# Tuning a minibinder against PhoB

The target is the bacterial phosphate regulon transcriptional regulatory protein PhoB.

Target sequence: MNKRILIIEDEEQIALLLKDYLSQAGFEAHMHGTGKGALETVEKISPDAVILDIMLPEVDGLDICRGIRKKSALPIIMLTAKVEEIDRLIGLELGADDYICKPFSPREVVARLKAVLRRTSPEKPVQSISIGSLTIYPELYKVSAGGEDIVLTRSEFMLLLTMAKHPGVVYSRSDLISSVHGYEFEGYERTVDSHIKNLRKKLSEFVNDNIIHTIYGVGYKIEV

Starting binder sequence: EPQKFDIYLKKDGDSLIVLIKMPNGKWARDELPVAVDDPEKVRVVVWAFPKPGGNTKFIIRLEDDNGVIDFVFTVFEKFLIQPDLKDFVRARQ

Structure prediction before any mutation:
Amino acid sequence: MNKRILIIEDEEQIALLLKDYLSQAGFEAHMHGTGKGALETVEKISPDAVILDIMLPEVDGLDICRGIRKKSALPIIMLTAKVEEIDRLIGLELGADDYICKPFSPREVVARLKAVLRRTSPEKPVQSISIGSLTIYPELYKVSAGGEDIVLTRSEFMLLLTMAKHPGVVYSRSDLISSVHGYEFEGYERTVDSHIKNLRKKLSEFVNDNIIHTIYGVGYKIEV
Amino acid sequence: EPQKFDIYLKKDGDSLIVLIKMPNGKWARDELPVAVDDPEKVRVVVWAFPKPGGNTKFIIRLEDDNGVIDFVFTVFEKFLIQPDLKDFVRARQ
């Protein structure tokens, strides 16, 4: 049985685009083109997850999210207009399971949906990787030090995760670029170096040891 | 279906800056989280959906020798700009 996904999006062509990507990933996608009647449609369809655009013309997408959460723990992924709005939306405690800012790729939506659906499985324990004083939760896209969460960009997190999975292994810049986007690009080595620099800076606020090592002319590795 | 726009691209690290000239002569700007080797070799296909309240929703498809990637974004009329096109290249469509 395919998982059922409800897309709440007022622009039909965007909903159809998302539906195409979801169908290719093995999901059964349903569309609801307005904010009006969205809660009734959730009850009627009984989806396994909801993808909800916050920018709907008649009903505030935040109210839809609250309405769903009042009645269930149904997984909700919010599509938002700006990255800086994500922290504010989290602070409102809306209960959404993930927030994706525009611009977004539909492939990213599918990947995050899969992660959210895995996270709600009662039989699967939360996987973690301990490296030095860091604890990385791959399926939650989270990293902590001493119980404090460290806020990383997606690129920074994926670089950290990739290296942490195989400590001591040296990854070329090309290898690391592939891991960040999920879609291979020609290497922009300066881009990797910039992300590593920012990642090191953010980690240094919580831990004293530099676990990310530069192997000049080759790439990067994690080693404790 | 796809629409013709004056579209300009500029590589900025691991991002691609996109400028789209809107019908009112002002420009939409967004930054796509995608690294491309050469913006001159990127073909761009755009669908635009004007919405009530002065917003336009976009689907933009980027195509090059390495593949295809789609992005969805929204441009708000109040944030339209008059850009400097220095260092931008005109997108192939």
């Amino acid at each position: 049985m395919n998982k059922r996904i409800l897309i709440i999006e007022d622009e039909e062509q965007i909903a159809l685009l998302l539906k195409d990507y979801l169908s290719q990933a093995g999901f059964e996608a349903h569309m609801h083109g307005t904010g009006k009647g969205a809660l009734e449609t959730v009850e009627k369809i009984s989806p396994d997850a909801v993808i909800l655009d916050i920018m709907l013309p008649e009903v505030d997408g935040l109210d839809i999210c609250r309405g769903i959460r009042k009645k269930s723990a149904l997984p909700i992924i919010m599509l938002t207009a700006k990255v800086e709005e994500i922290d504010r939306l989290i602070g409102l405690e809306l209960g959404a399971d993930d927030y994706i800012c525009k611009p977004f790729s539909p492939r990213e939506v599918v990947a995050r949906l899969k992660a959210v659906l895995r996270r709600t499985s009662p039989e699967k324990p939360v996987q973690s990787i301990s490296i030095g004083s860091l604890t990385i939760y791959p399926e939650l896209y989270k990293v902590s030090a001493g119980g404090e969460d460290i806020v990383l960009t997606r690129s920074e997190f994926m670089l950290l995760l990739t290296m942490a999975k195989h400590p001591g292994v040296v990854y070329s810049r090309s290898d690391l670029i592939s891991s960040v986007h999920g879609y291979e690009f020609e290497g922009y080595e300066r881009t990797v170096d910039s992300h590593i620099k920012n990642l090191r800076k953010k980690l240094s606020e919580f831990v004293n040891d530099n676990i990310i090592h530069t192997i000049y002319g080759v790439g990067y590795k994690i080693e404790v | 279906e796809p629409q013709k726009f004056d579209i300009y691209l500029k590589k900025d690290g691991d991002s691609l800056i996109v400028l789209i000239k809107m019908p009112n002569g002002k420009w939409a700007r967004d930054e796509l989280p995608v690294a491309v080797d050469d913006p001159e070799k990127v073909r761009v296909v755009v669908w635009a959906f004007p919405k009530p309240g002065g917003n336009t929703k976009f689907i933009i498809r980027l195509e090059d020798d390495n593949g295809v990637i789609d992005f969805v974004f929204t441009v708000f009329e109040k944030f339209l700009i008059q850009p400097d096109l220095k260092d931008f290249v005109r997108a192939r469509q």

Every structure and binding outcome here comes from computation rather than experiment.

## Variant 1: Arg61Phe

Arg61, on the binder's fifth strand, only grazes the target's Leu17. I'd call Arg61Phe a heavy loser for predicted binding.

The variant has no reliable bound arrangement to inspect, and such a faint original contact doesn't explain so large a loss. The starting design remains the running best.

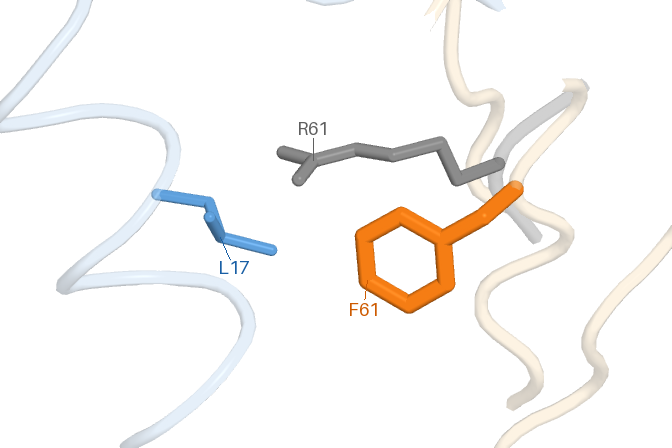
Arg61Phe near target Leu17, with the old side chain in gray, the new one in orange and the target residue in blue. Only one of the repeated predictions is pictured each time, with dashes for its possible hydrogen bonds; the text goes by what most predictions agree on, which may be fewer bonds.

## Variant 2: Lys11Thr

Binder Lys11 sits on the first strand and makes no lasting contact with PhoB. The modelled grip of the Lys11Thr variant neither tightens nor loosens.

The binder shifts, but threonine finds no partner either, which probably explains the indifference. Lysine stays.

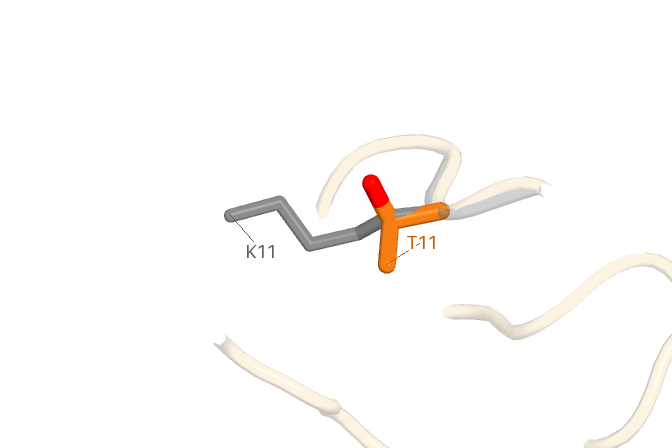
Lys11Thr, with the old binder overlaid on the new pose and no target residue near enough to draw.

## Variant 3: Asn66Asp

Asn66 lies in a binder loop with no regular partner on the target. Under Asn66Asp, predicted affinity holds steady.

The new carboxylate lands near the like-charged target Glu184. Binder Val34 and Ile69 gain contact with target Tyr183, while binder Phe76 leaves target Ala81. These gains and costs may cancel, and the mutation is dropped.

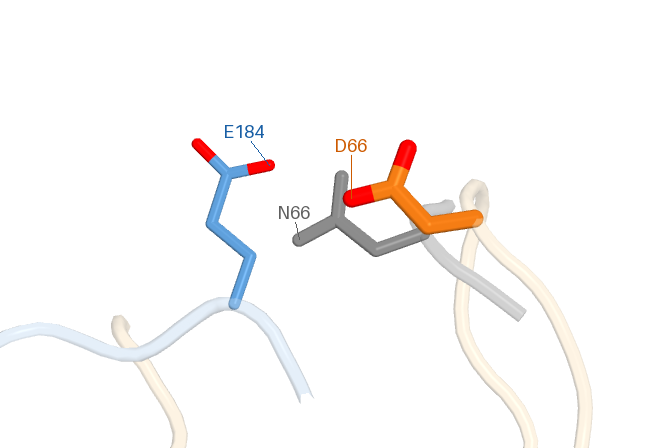
Asn66Asp beside target Glu184, with the old binder overlaid on the new pose.

## Variant 4: Glu31Arg

Glu31, on the binder's third strand, brushes target Pro103. Reversing its charge with Glu31Arg seems to enhance affinity in the prediction.

Arg31 rests against target Glu184, and binder Asp70 adds packing against target Tyr21. No salt bridge appears, so the benefit may come from removing a negative charge near an acidic target residue. This variant becomes the running best.

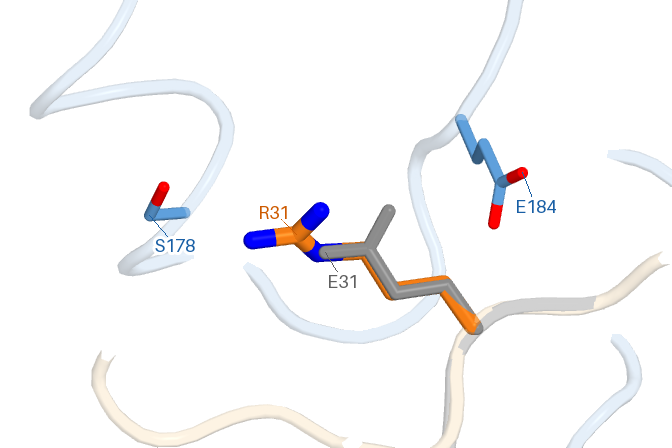
Glu31Arg with target Ser178 and Glu184, the old binder overlaid on the new pose.

## Variant 5: Lys51Arg and Lys57Ser

Binder Lys51, on strand four, forms salt bridges with target Asp10 and Glu11. Binder Lys57, on strand five, bridges the target's Glu9, Asp10 and Asp53, leans on Ile14 and hydrogen-bonds to the Met55 backbone. After Lys51Arg and Lys57Ser, the binder is predicted to hold on more loosely than the running best does.

Arg51 takes over Lys57's salt bridges and hydrogen bond, while Ser57 hardly reaches target Ile14 and Lys102. The Glu11 bridge is gone, suggesting that one positive side chain covers this acidic cluster less well than two. Both lysines stay.

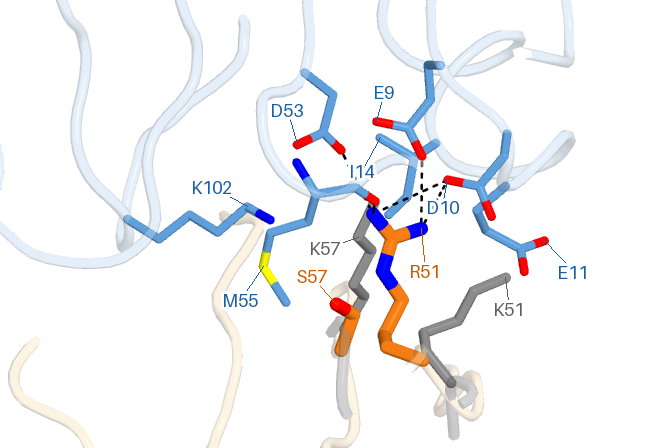
Lys51Arg and Lys57Ser among target Glu9, Asp10, Glu11, Ile14, Asp53, Met55 and Lys102.

## Variant 6: Phe73Gln

Phe73, on the binder's sixth strand, lies against target Pro103. I'd call Phe73Gln a loser for computed binding, by a wide margin.

No convincing complex emerges. A polar amide may be a poor neighbor for proline's nonpolar ring, since it gives up water without an obvious hydrogen bond in return. The mutation is discarded.

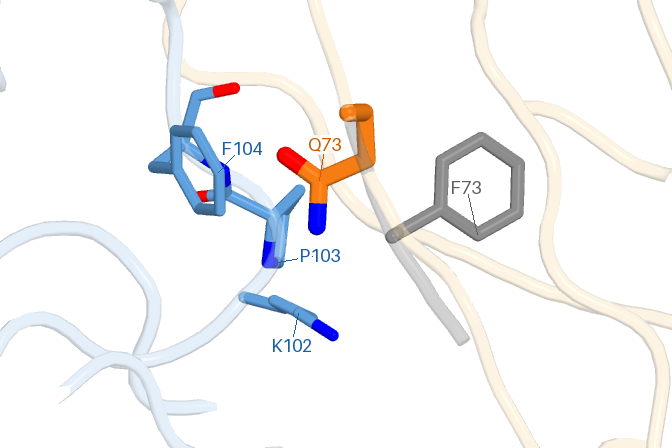
Phe73Gln overlaid on the earlier pose, with target Lys102, Pro103 and Phe104.

## Variant 7: Asp30Arg and Phe49Arg

Binder Asp30, on strand three, touches target Pro103, and binder Phe49, on strand four, covers target Glu11 and Gln13. With Asp30Arg and Phe49Arg, the predicted grip loosens sharply.

The binder can no longer be placed with confidence. Long, charged side chains may fit these packing sites badly, though either mutation could be responsible. Neither is kept.

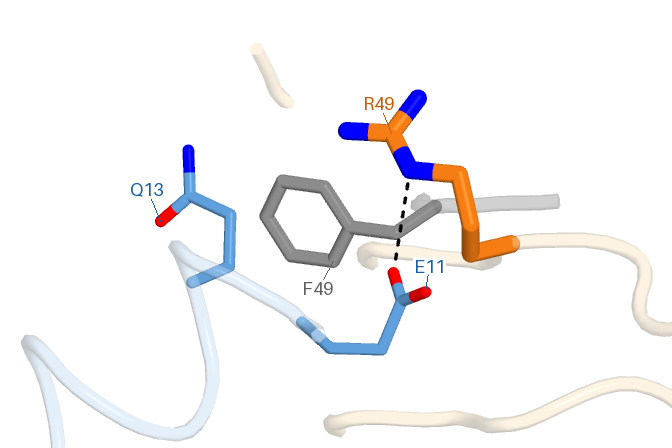
Phe49Arg with target Glu11 and Gln13.

## Variant 8: Arg31Met and Phe76Gly

Binder Arg31 contacts target Glu184, while Phe76, on the binder's sixth strand, sits against target Met55 and Ala81. Under Arg31Met and Phe76Gly, computed affinity stays level.

Met31 just skims target Pro103, and Gly76 has no stable contact. The binder shifts so that its Thr74 meets Met55, perhaps making up for the missing ring. Methionine also keeps position 31 free of negative charge. The running best is unchanged.

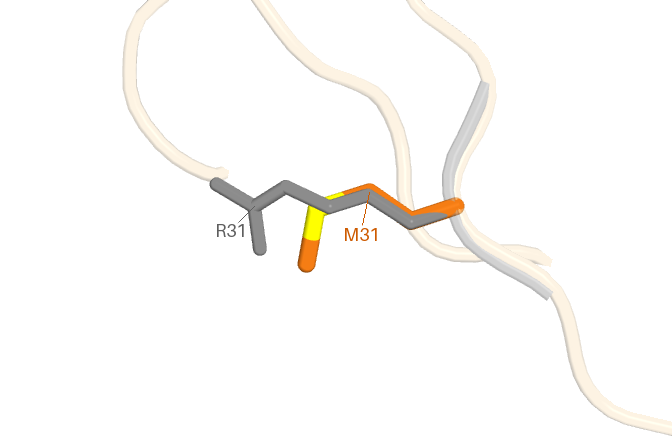
Arg31Met, with the old binder overlaid on the new pose and no target residue near enough to draw.

## Variant 9: Phe71Asn and Val72Ile

On the binder's sixth strand, Phe71 lies against target Phe104 and Ser105. Its neighbor Val72 touches target Ile14 and Phe104, pairing with the latter through a backbone hydrogen bond. Together, Phe71Asn and Val72Ile seem to diminish predicted affinity.

Asn71 now meets target Leu17 and hydrogen-bonds to Tyr21, while Ile72 moves to target Pro103, Phe104 and Ser105. The backbone pairing disappears, as does binder Val68's hydrogen bond to target Arg107. The strand appears to have slipped, though neither mutation can be blamed alone. Both are dropped.

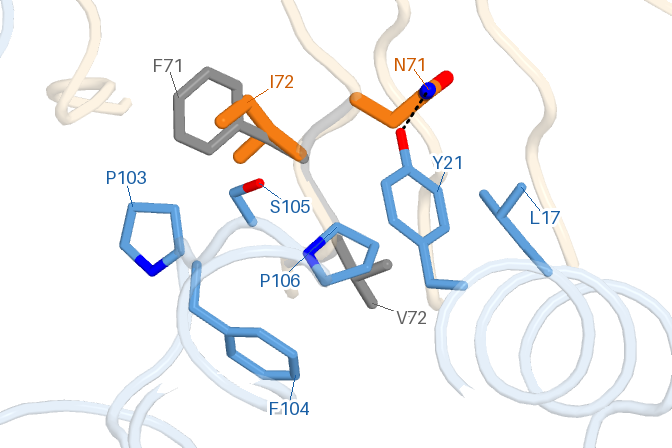
Phe71Asn and Val72Ile with target Leu17, Tyr21 and Pro103 through Pro106, the old binder overlaid on the new pose.

## Variant 10: Asp30Val

Binder Asp30 rests on target Pro103. After Asp30Val, the binder is expected to hold on about as tightly as the running best does.

Valine makes the same contact, so the charge seems unnecessary here. Binder Lys57 loses its hydrogen bond to target Met55 at no evident net cost. Aspartate stays.

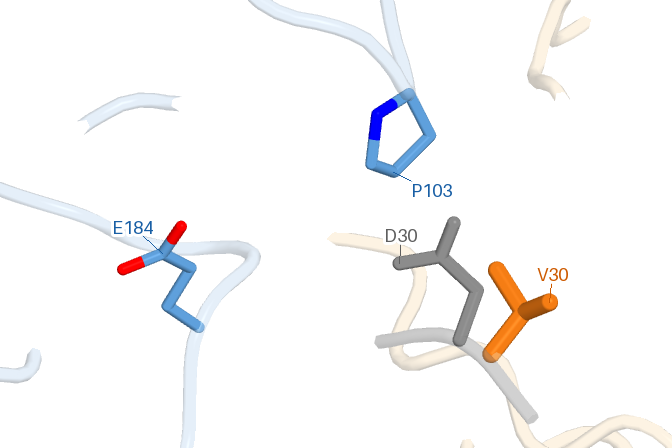
Asp30Val with target Pro103 and Glu184.

## Variant 11: Phe73Ala and Phe79Asp

Binder Phe73 contacts target Pro103, and Phe79, in a binder loop, scarcely reaches target Lys82. I'd call Phe73Ala with Phe79Asp a winner for predicted binding.

In a shifted pose, Ala73 still touches Pro103, and Asp79 forms a salt bridge with Lys82, although binder Lys78 also comes near that positive charge. The bridge is a plausible source of the gain, but the mutations aren't tested separately. Alanine's fit where glutamine failed suggests that nonpolar character matters more than size at 73. Both mutations join Glu31Arg in the running best.

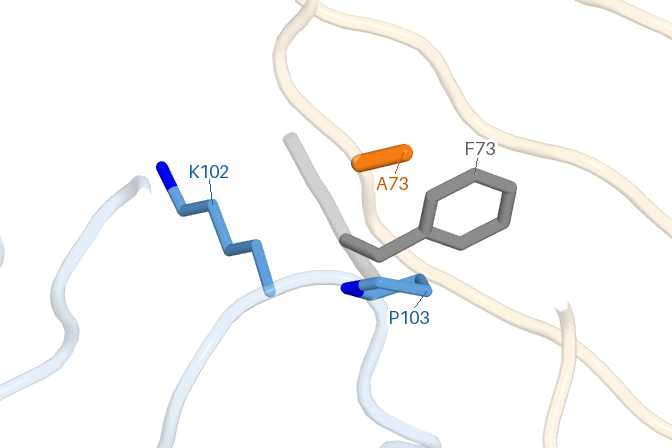
Phe73Ala with target Lys102 and Pro103.

## Variant 12: Phe49Tyr

The ring of binder Phe49 lies across target Glu11 and Gln13. The computed grip of the Phe49Tyr variant is neither tighter nor looser.

Tyrosine keeps both contacts, so the ring probably does the work and the hydroxyl adds little. Phenylalanine stays.

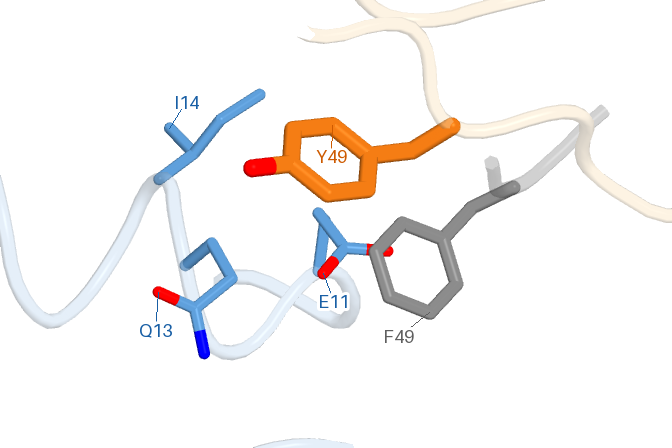
Phe49Tyr with target Glu11, Gln13 and Ile14.

## Variant 13: Phe49Met and Asp79Gly

Binder Phe49 covers target Glu11 and Gln13, and binder Asp79 pairs with target Lys82. Under Phe49Met and Asp79Gly, predicted affinity goes down steeply.

The binder shifts, with Met49 keeping the ring's partners and adding target Ile14. Gly79 loses the salt bridge and gains nothing. That loss is a likely cause, but trading a rigid ring for a flexible chain could also hurt. Neither mutation is kept.

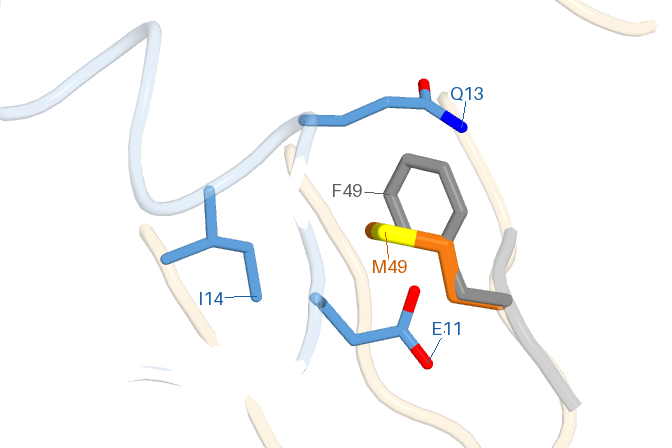
Phe49Met with target Glu11, Gln13 and Ile14, the old binder overlaid on the new pose.

## Variant 14: Leu85Phe

Leu85 occupies a binder loop and has no persistent target contact. Leu85Phe seems to leave modelled affinity intact.

Phenylalanine doesn't engage PhoB either, so its extra bulk presumably has nothing to act on. Leucine stays.

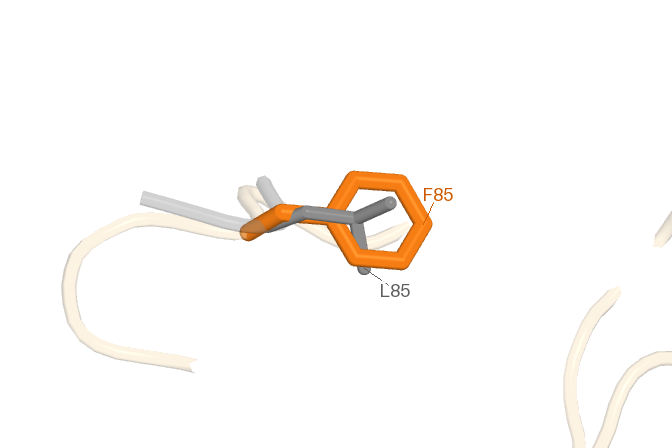
Leu85Phe, with the old binder overlaid on the new pose and no target residue near enough to draw.

## Variant 15: Asp30Val and Val72Tyr

Binder Asp30 touches target Pro103, and binder Val72 nestles against target Ile14 and Phe104. After Asp30Val and Val72Tyr, the modelled binder holds on more loosely than the running best does.

Tyr72 keeps valine's contacts, including the backbone pairing, and adds hydrogen bonds to target Glu9, Asp53 and Lys102. Since Asp30Val alone is neutral in an earlier background, tyrosine is the likelier culprit. Pushing a bulky ring among charged groups may cost more than the new bonds repay. The pair is discarded.

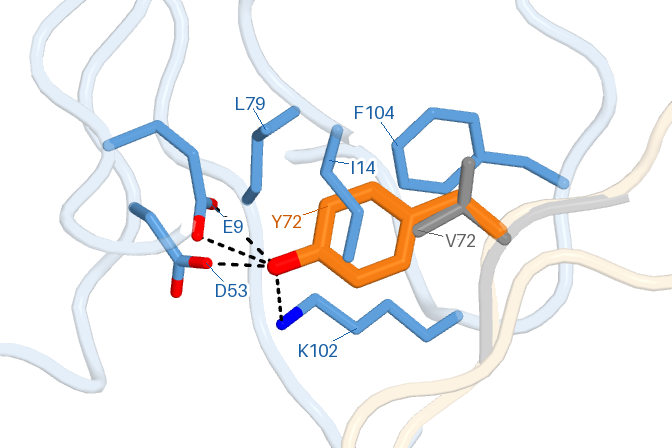
Val72Tyr with target Glu9, Ile14, Asp53, Leu79, Lys102 and Phe104, the old binder overlaid on the new pose.

## Variant 16: Lys78Gln

Lys78, in a binder loop, sits near another positive charge, target Lys82. I'd call Lys78Gln neutral for predicted binding.

Glutamine removes the like-charge pairing and makes no steady contact of its own. The repulsion is probably mild, as flexible lysines can bend apart. The running best keeps Lys78.

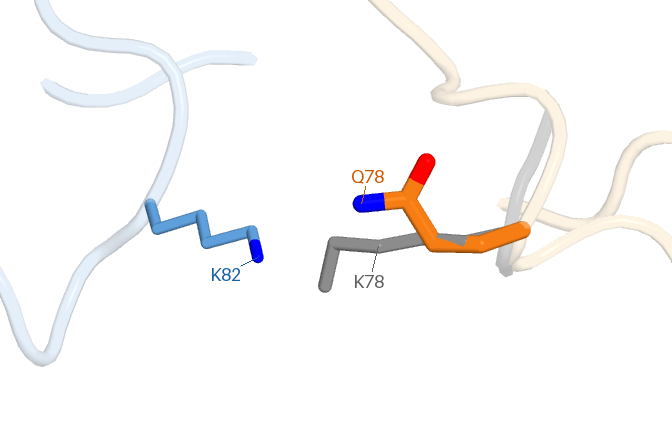
Lys78Gln with target Lys82.

## Variant 17: Phe71Arg

Binder Phe71 presses against target Phe104 and Ser105. The predicted grip of the Phe71Arg variant loosens drastically.

No trustworthy bound pose remains. Arginine likely cannot replace the ring's nonpolar packing, a reading consistent with the loss when asparagine occupies this position in variant 9. Phenylalanine stays.

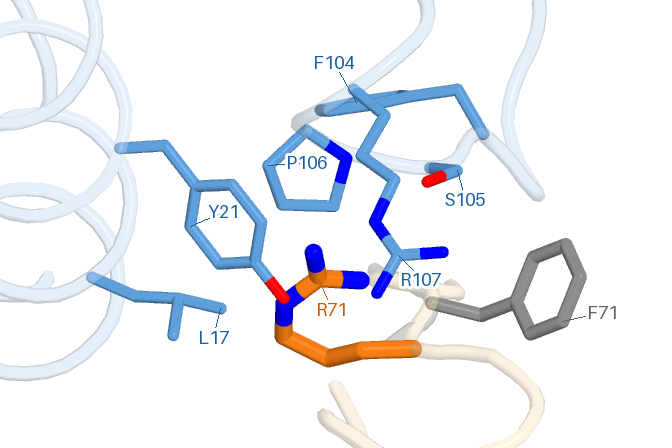
Phe71Arg overlaid on the earlier pose, with target Leu17, Tyr21 and Phe104 through Arg107.

## Variant 18: Phe49Thr and Val72Asp

Binder Phe49 meets target Glu11 and Gln13, while binder Val72 meets target Ile14 and Phe104. Under Phe49Thr and Val72Asp, computed affinity falls a long way.

The binder's placement becomes uncertain. Aspartate would put a charge against a hydrophobic patch, and threonine offers less surface than a ring, so either or both could be at fault. Neither is carried forward.

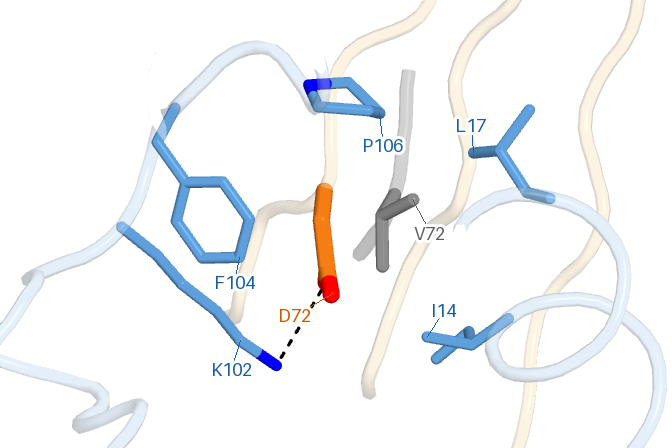
Val72Asp with target Ile14, Leu17, Lys102, Phe104 and Pro106.

## The best design and what PhoB wants

The best design carries Glu31Arg, Phe73Ala and Phe79Asp. It has a confidently modelled interface and is predicted to bind far better than the start.

Final binder sequence: EPQKFDIYLKKDGDSLIVLIKMPNGKWARDRLPVAVDDPEKVRVVVWAFPKPGGNTKFIIRLEDDNGVIDFVATVFEKDLIQPDLKDFVRARQ

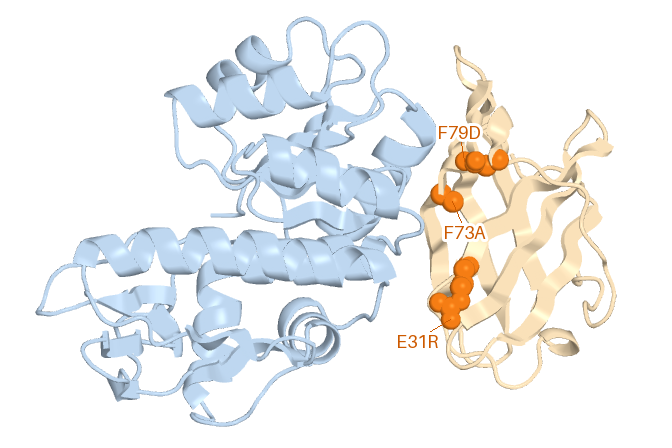
The final complex, with PhoB in pale blue, the binder in pale orange and side chains that differ from the start as orange spheres.

The predictions favor a binder whose sixth strand runs along target Lys102 through Arg107, held by hydrogen bonds from binder Val68, Asp70, Val72 and Thr74. On that strand they favor phenylalanine at 71, a compact hydrophobic valine at 72 and a nonpolar residue at 73, where alanine can suffice. Avoid arginine at 71 and glutamine at 73, and probably bulky or charged residues at 72.

Around the strand, the predictions favor complementary charges: binder Lys51 and Lys57 facing the target's Glu9, Asp10, Glu11 and Asp53, and binder Asp79 facing target Lys82, although the evidence for both comes from paired mutations. At binder position 31, arginine is preferred to glutamate, even though its Glu184 contact doesn't persist in the final model.

An aromatic ring is the safest choice at binder position 49, and Arg61 is best left in place despite its faint contact. The substitutions tried singly at binder positions 11, 30, 66, 78 and 85 make little predicted difference.